How can a small protein grip a surface that is partly greasy and partly polar? The C-terminal domain of a Klebsiella TolA cell envelope protein presents nonpolar side chains beside an exposed strand edge. A binder must cover the former while replacing the hydrogen bonds that the latter makes with water.

The target sequence: PLLPKPQMQMFEPEAYAGKMCTVRISIQRDGTLNSAIAEGGDPKLCKAAISAVTHAKIPPAPDENTWQIFKNAPLDFRP

The starting 69-residue minibinder: MSDKVAYPLLLIVTGAGGGSNSELLKKFLSSVGDPEEKKKLAEEFKKEIKKKNPKHAKEYEEAIKEALS

In silico complex, binder last:
Amino acid sequence: PLLPKPQMQMFEPEAYAGKMCTVRISIQRDGTLNSAIAEGGDPKLCKAAISAVTHAKIPPAPDENTWQIFKNAPLDFRP
Amino acid sequence: MSDKVAYPLLLIVTGAGGGSNSELLKKFLSSVGDPEEKKKLAEEFKKEIKKKNPKHAKEYEEAIKEALS
């Protein structure tokens, strides 16, 4: 089945085998998503990836160091 | 599983894999100052990655190895 965590779950990842998209996310310490912007990749996969990020319930970062690493980060989606 | 493992796994491992993600994992582990905590987190990451994303596990395991060296 699909990966179990609801926050970053993509619809039907096998449909995008061999494709890639890089999405840059910006998030607040409390988990609020500021933006999710495609920086490149397969257009359909990028749309699915942005949807997955946008609908995710991202928890608050567990500490300041962790949030500093991930607060503005490129995420590769390569199902 | 600790929050220090669950949060990065959610963002970079679930449903995805790639060079940016493994570099973020390396950066995160490298930022852990306490060597014993770093080793513990590395082992937890290896176990969870094999379970959740076996397709891309080698990329992440190499990043973990680099962070520990």

All structures and binding effects here are model predictions, and experiments might show something different.

Initially, Y7 and L11 on the binder's first helix and L24 and F28 on its second gather around target F70. Binder residues 19 to 21 hydrogen-bond to target D76 on the strand. Each variant is compared with the parent sequence, meaning the best design so far.

## G17A and L24A

What happens with alanine at both positions 17 and 24? Predicted affinity decreases sharply, and the parent sequence stays. In the binder's loop, A17 gains a backbone hydrogen bond to target D76. On the second helix, however, L24 rests against target F70 and A73, whereas alanine only grazes I69 and F70. Lost nonpolar coverage is a plausible cause, though the loop may also need glycine's flexibility.

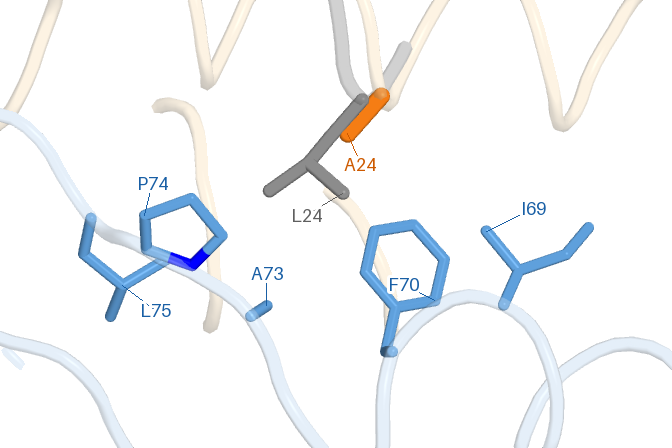
L24A near target I69, F70 and A73, with the old side chain gray, the new one orange and target residues blue. These views use one predicted model apiece and draw its polar contacts as dashes; the description keeps to bonds found in a majority of the models.

## L10T, L11I and A16G

How do two first-helix substitutions, L10T and L11I, fare alongside A16G in the loop? This variant is expected to be a stronger binder and becomes the parent sequence. T10 keeps leucine's contacts with target Q7 and P59, while G16 gives up alanine's contact with target F77. I11 still meets target F70 but exchanges I58 for M8 and L75. Isoleucine's shape may suit this nonpolar surface better, although no single substitution can take the credit.

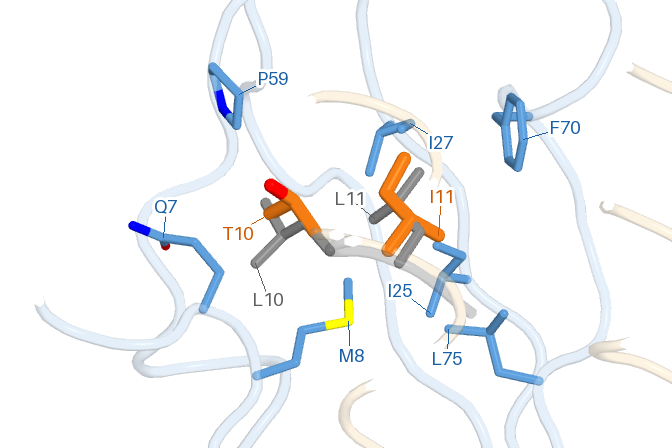
L11I and L10T among target Q7, M8, P59, F70 and L75.

## P8V and G15A

What if the first helix takes P8V and G15A? Predicted affinity increases, and both are carried forward. V8 touches target F70 as proline does. A15 keeps the backbone hydrogen bond to target R78 and adds a methyl group against F77. Elsewhere, contacts shift both ways: binder I11 gains target I58, for instance, while binder I12 draws back from target F70. Proline and glycine tend to destabilize helices, so a steadier helix may contribute.

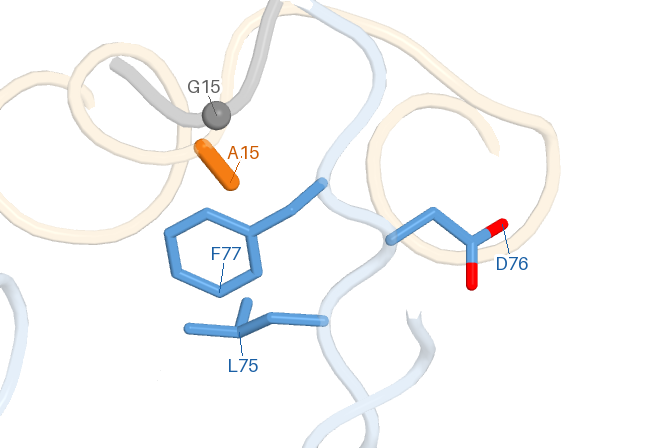
G15A beside target L75, D76 and F77.

## Y7F and S20H

What follows from Y7F on the first helix and S20H on the second? Predicted affinity is about the same, so the parent sequence is retained. Like tyrosine, F7 lies along target P59 to P62, T66 and F70, though it trades I58 for I27. H20 reproduces serine's contacts with target P74 and D76, hydrogen bonds included. The ring at position 7 appears to matter more than its hydroxyl.

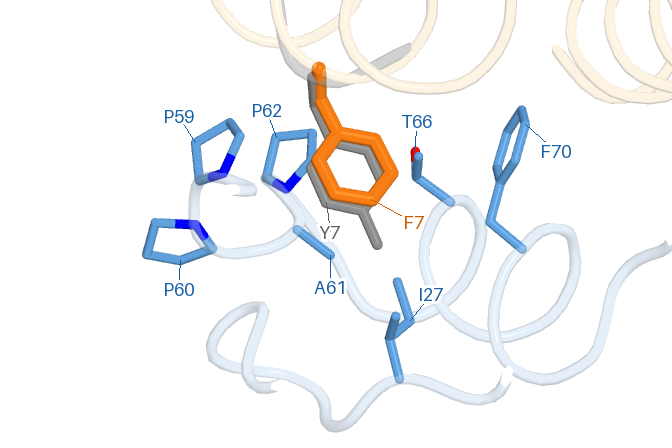
Y7F against target P59 to P62, T66 and F70.

## L24E and H56F

Suppose L24E is paired with H56F, in a later binder loop: what then? The pair is predicted to be harmful and is dropped. E24 touches target A73 and P74 but leaves F70, and brings a charge to a nonpolar patch. F56 cannot make histidine's hydrogen bond to the backbone of target R78, and binder A15 loses its bond to that residue too. Either substitution could account for the decline.

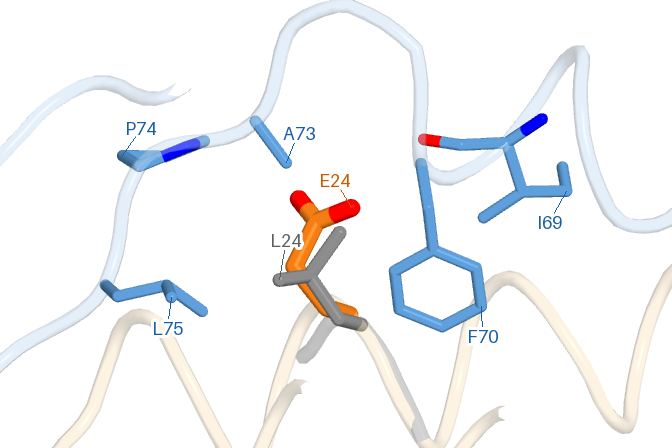
L24E near target F70, A73 and P74.

## D3S and F28Y

Do the hydroxyls introduced by D3S and F28Y change anything? They are predicted to be harmless, without a gain that would replace the parent sequence. Binder position 3 only brushes target P62 with either side chain. On the second helix, Y28 keeps the ring contacts with target T66, I69 and F70 and adds a hydrogen bond to T66. That bond may merely replace one to water.

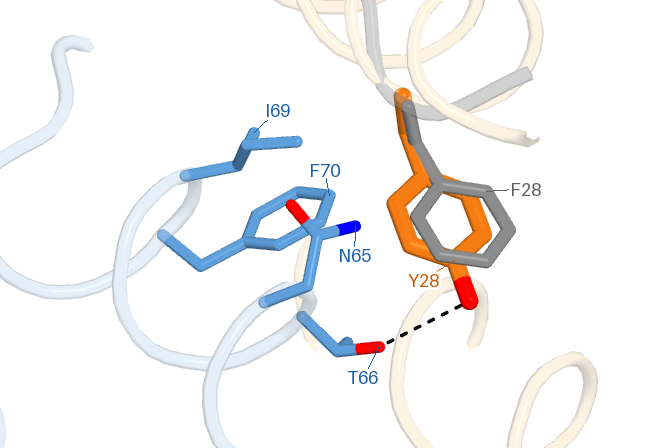
F28Y beside target T66, I69 and F70.

## A15M and L24W

How does the interface respond to the larger side chains of A15M and L24W? The variant is expected to be a weaker binder and is set aside. M15 reaches target I25, V53, A56, I58 and L75 but gives up F77 and the backbone bond to R78. W24 adds target I69 and P74, hydrogen-bonding to the latter's backbone. Meanwhile, binder G19 loses its bond to target D76. The extra bulk may displace the binder from the strand edge, outweighing the new contacts.

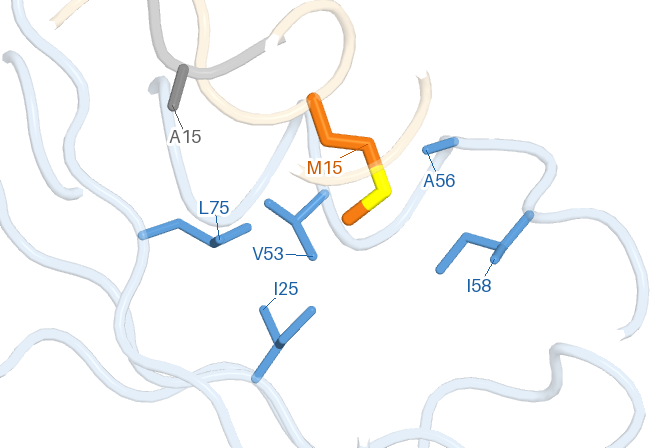
A15M near target I25, V53, A56, I58 and L75, with the old binder laid onto the new pose.

## Y7F, T14M and S20H

What does T14M, late in the first helix, do in company with Y7F and S20H? Predicted affinity holds roughly level, and the parent sequence stands. F7 and H20 largely preserve the existing contacts. Threonine hardly reaches target F77, while M14 settles against it and against V53 and A56. The contacts do not explain why this added coverage brings no benefit.

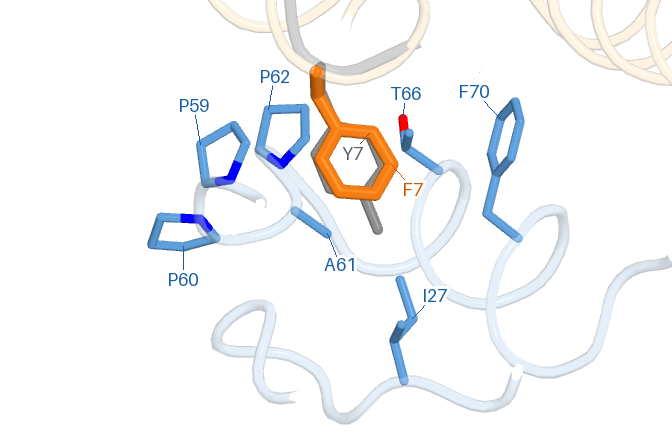
Y7F among target I27, P59 to P62 and F70.

## A15G and F28Y

What if A15G restores glycine while F28Y is also made? This combination is predicted to be harmless, but is not adopted. G15 loses the contact with target F77 yet keeps the backbone bond to R78, and Y28 again bonds to target T66. Since F28Y also appears in an earlier neutral variant, alanine's methyl group at position 15 seems dispensable.

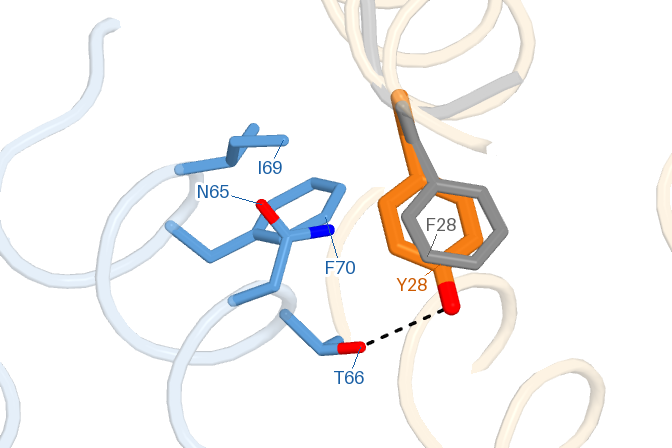
F28Y with target N65, T66, I69 and F70.

## V8L, A15S and N21S

Where do V8L, A15S and N21S lead? They are predicted to be very harmful, and none is kept. L8 still touches target F70. S15 exchanges the F77 contact for a hydrogen bond to the backbone of target D76, while S21 keeps asparagine's bond there but loses its packing. Binder I11 also leaves target I58. Crowding at position 8 or looser packing along the strand could be responsible.

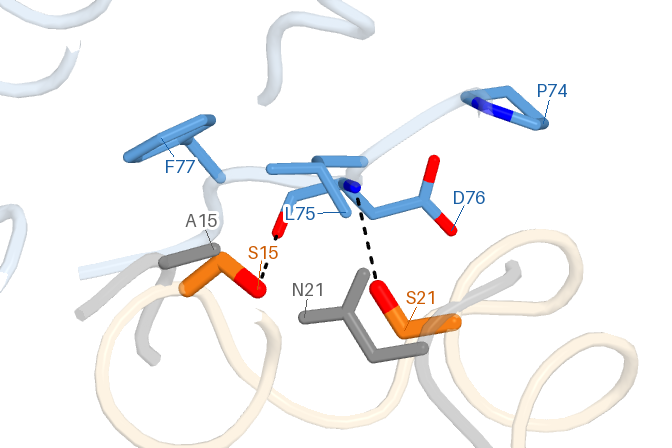
A15S and N21S along target P74 to F77.

## K4Y and V8Y

What comes of placing two tyrosines on the first helix, through K4Y and V8Y? A much weaker binder is expected, so the parent sequence remains. Y4 replaces lysine's salt bridge to target D63 with a hydrogen bond. Y8 meets target F70, but binder F28 loses both T66 and F70 on the target. A large ring at position 8 may crowd out its neighbor on the second helix.

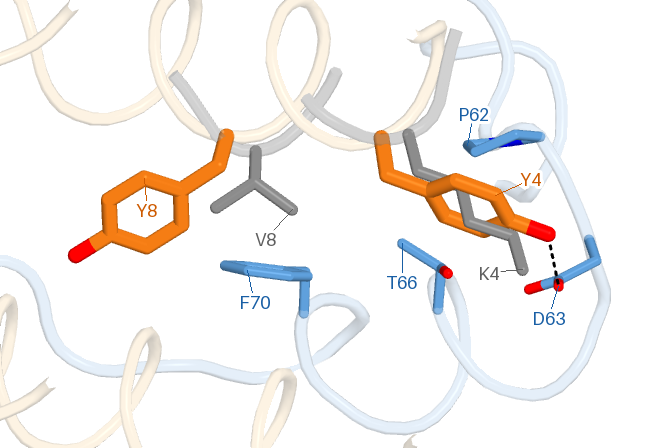
K4Y and V8Y near target P62, D63, T66 and F70.

## D3H and K27E

Does altering charge with D3H and K27E matter? Predicted affinity is essentially unchanged, and neither is carried forward. H3 lies against target P62, which aspartate scarcely reaches, and hydrogen-bonds to the backbone of P60. E27 touches target I69 just as lysine does, suggesting that this second-helix contact uses the side chain's carbon stem more than its charge.

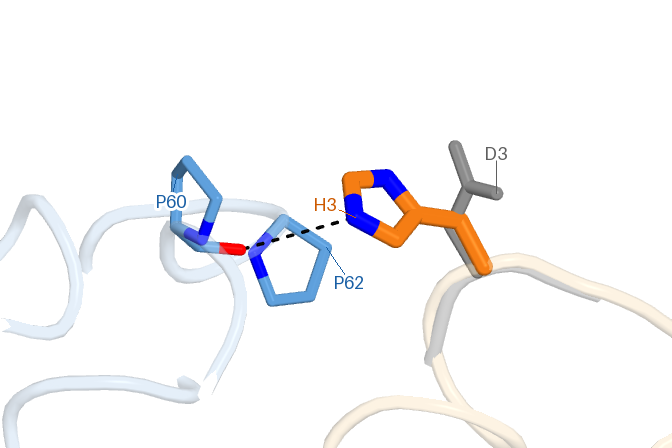
D3H beside target P60 and P62.

## Y7F, V8W and G17H

How does the binder fare with Y7F, V8W and G17H together? Predicted affinity decreases greatly, and the variant is discarded. F7 keeps tyrosine's contacts and is tolerated elsewhere, so suspicion falls on the other two. W8 reaches target T66 as well as F70, while binder F28 loses target T66 and I69. H17 leans on target D76, and binder A15 loses its bond to target R78. Bulk at either position may disturb neighboring contacts.

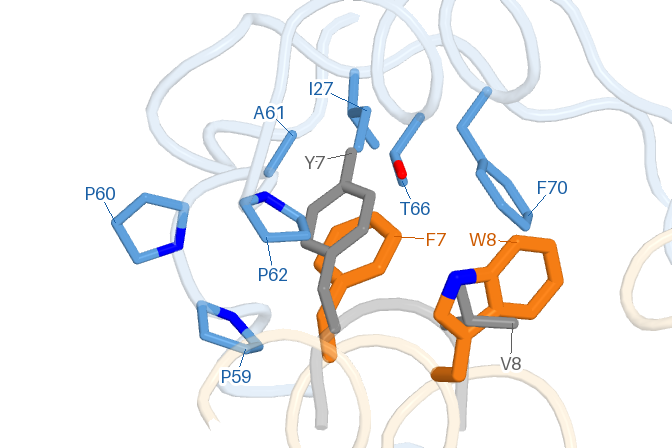
Y7F and V8W near target P59 to P62, T66 and F70.

## I12L and G16D

What about I12L in the first helix with G16D in the loop? The pair is predicted to be harmless, leaving the parent sequence in place. Both positions go from marginal to closer contact, L12 with target F70 and D16 with target F77. Binder E59 gains a salt bridge to target R78, but binder A15 and G19 lose their backbone bonds to the target. Gains and losses may cancel.

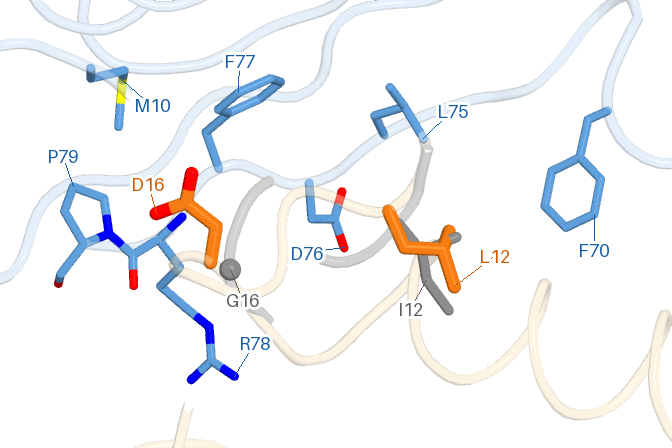
G16D and I12L near target F70, L75, F77 and R78.

## Y7F, S20H and S22A

Does adding S22A to Y7F and S20H make a difference? Predicted affinity stays about where it is, as does the parent sequence. Position 22, on the second helix, has no lasting contact with the target as either serine or alanine. F7 and H20 again preserve the contacts with the target's proline-rich loop and D76, respectively.

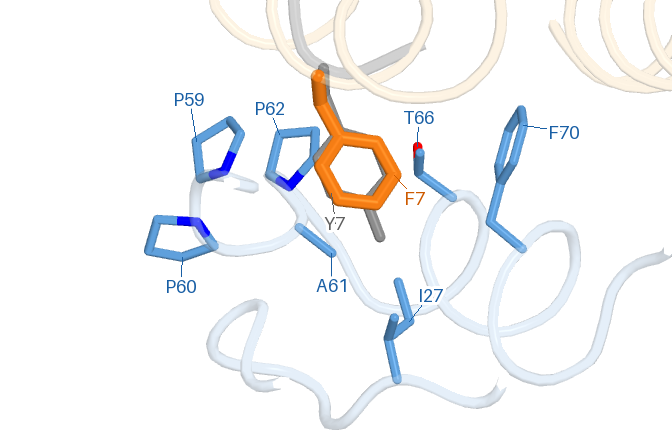
Y7F alongside target I27, P59 to P62 and T66.

## Y7E, A15S and G17R

What is the effect of three polar substitutions, Y7E, A15S and G17R? This variant is expected to be a far weaker binder and is not kept. Its position on the target cannot be predicted reliably, so its contacts are unknown. In the parent sequence, Y7 covers target I58 to P62, A15 meets target F77, and G17 skirts the strand. Replacing the ring with a charge is plausibly costly, but the other substitutions may contribute.

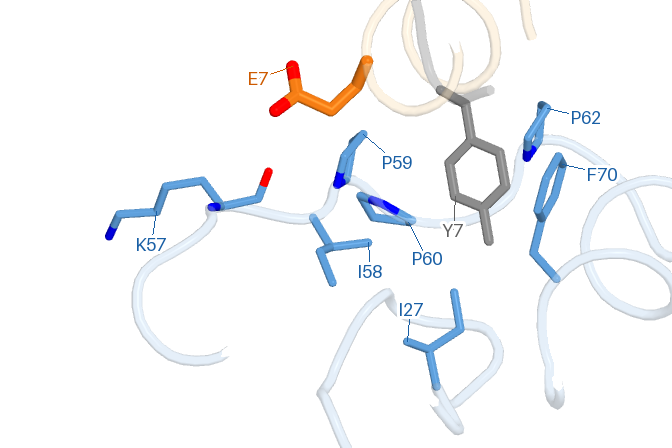
Y7E with target I58, P59, P60, P62 and F70.

## What the predictions favor

The best design overall carries P8V, L10T, L11I, G15A and A16G, and is expected to be a stronger binder than the start, with a confidently modelled interface.

Its sequence: MSDKVAYVLTIIVTAGGGGSNSELLKKFLSSVGDPEEKKKLAEEFKKEIKKKNPKHAKEYEEAIKEALS

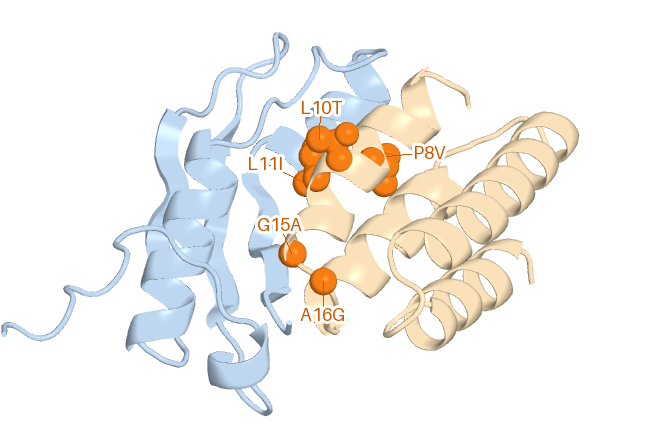
The final complex, with the target pale blue, the binder pale orange and side chains that differ from the start as orange spheres.

The predictions favor a closely fitted nonpolar cluster around target F70. On the binder, that means an aromatic ring at positions 7 and 28, where phenylalanine and tyrosine both serve, with compact valine at 8, isoleucine at 11 and leucine at 24.

Along target D76 to R78, they favor alanine or glycine at binder position 15, glycine at 17, and hydrogen bonds from residues 19 to 21 and H56. Binder K4 adds a salt bridge to target D63, while binder positions 3, 22 and 27 tolerate the substitutions tried.

They disfavor variants with more bulk at 8 or 17, serine or methionine at 15, glutamate at 7, or a tiny, charged or oversized residue at 24, although each was tested only alongside other substitutions. Extra contacts alone do not reliably raise predicted affinity: this target appears to want side chains sized so that the nonpolar cluster and the strand's hydrogen bonds can form together.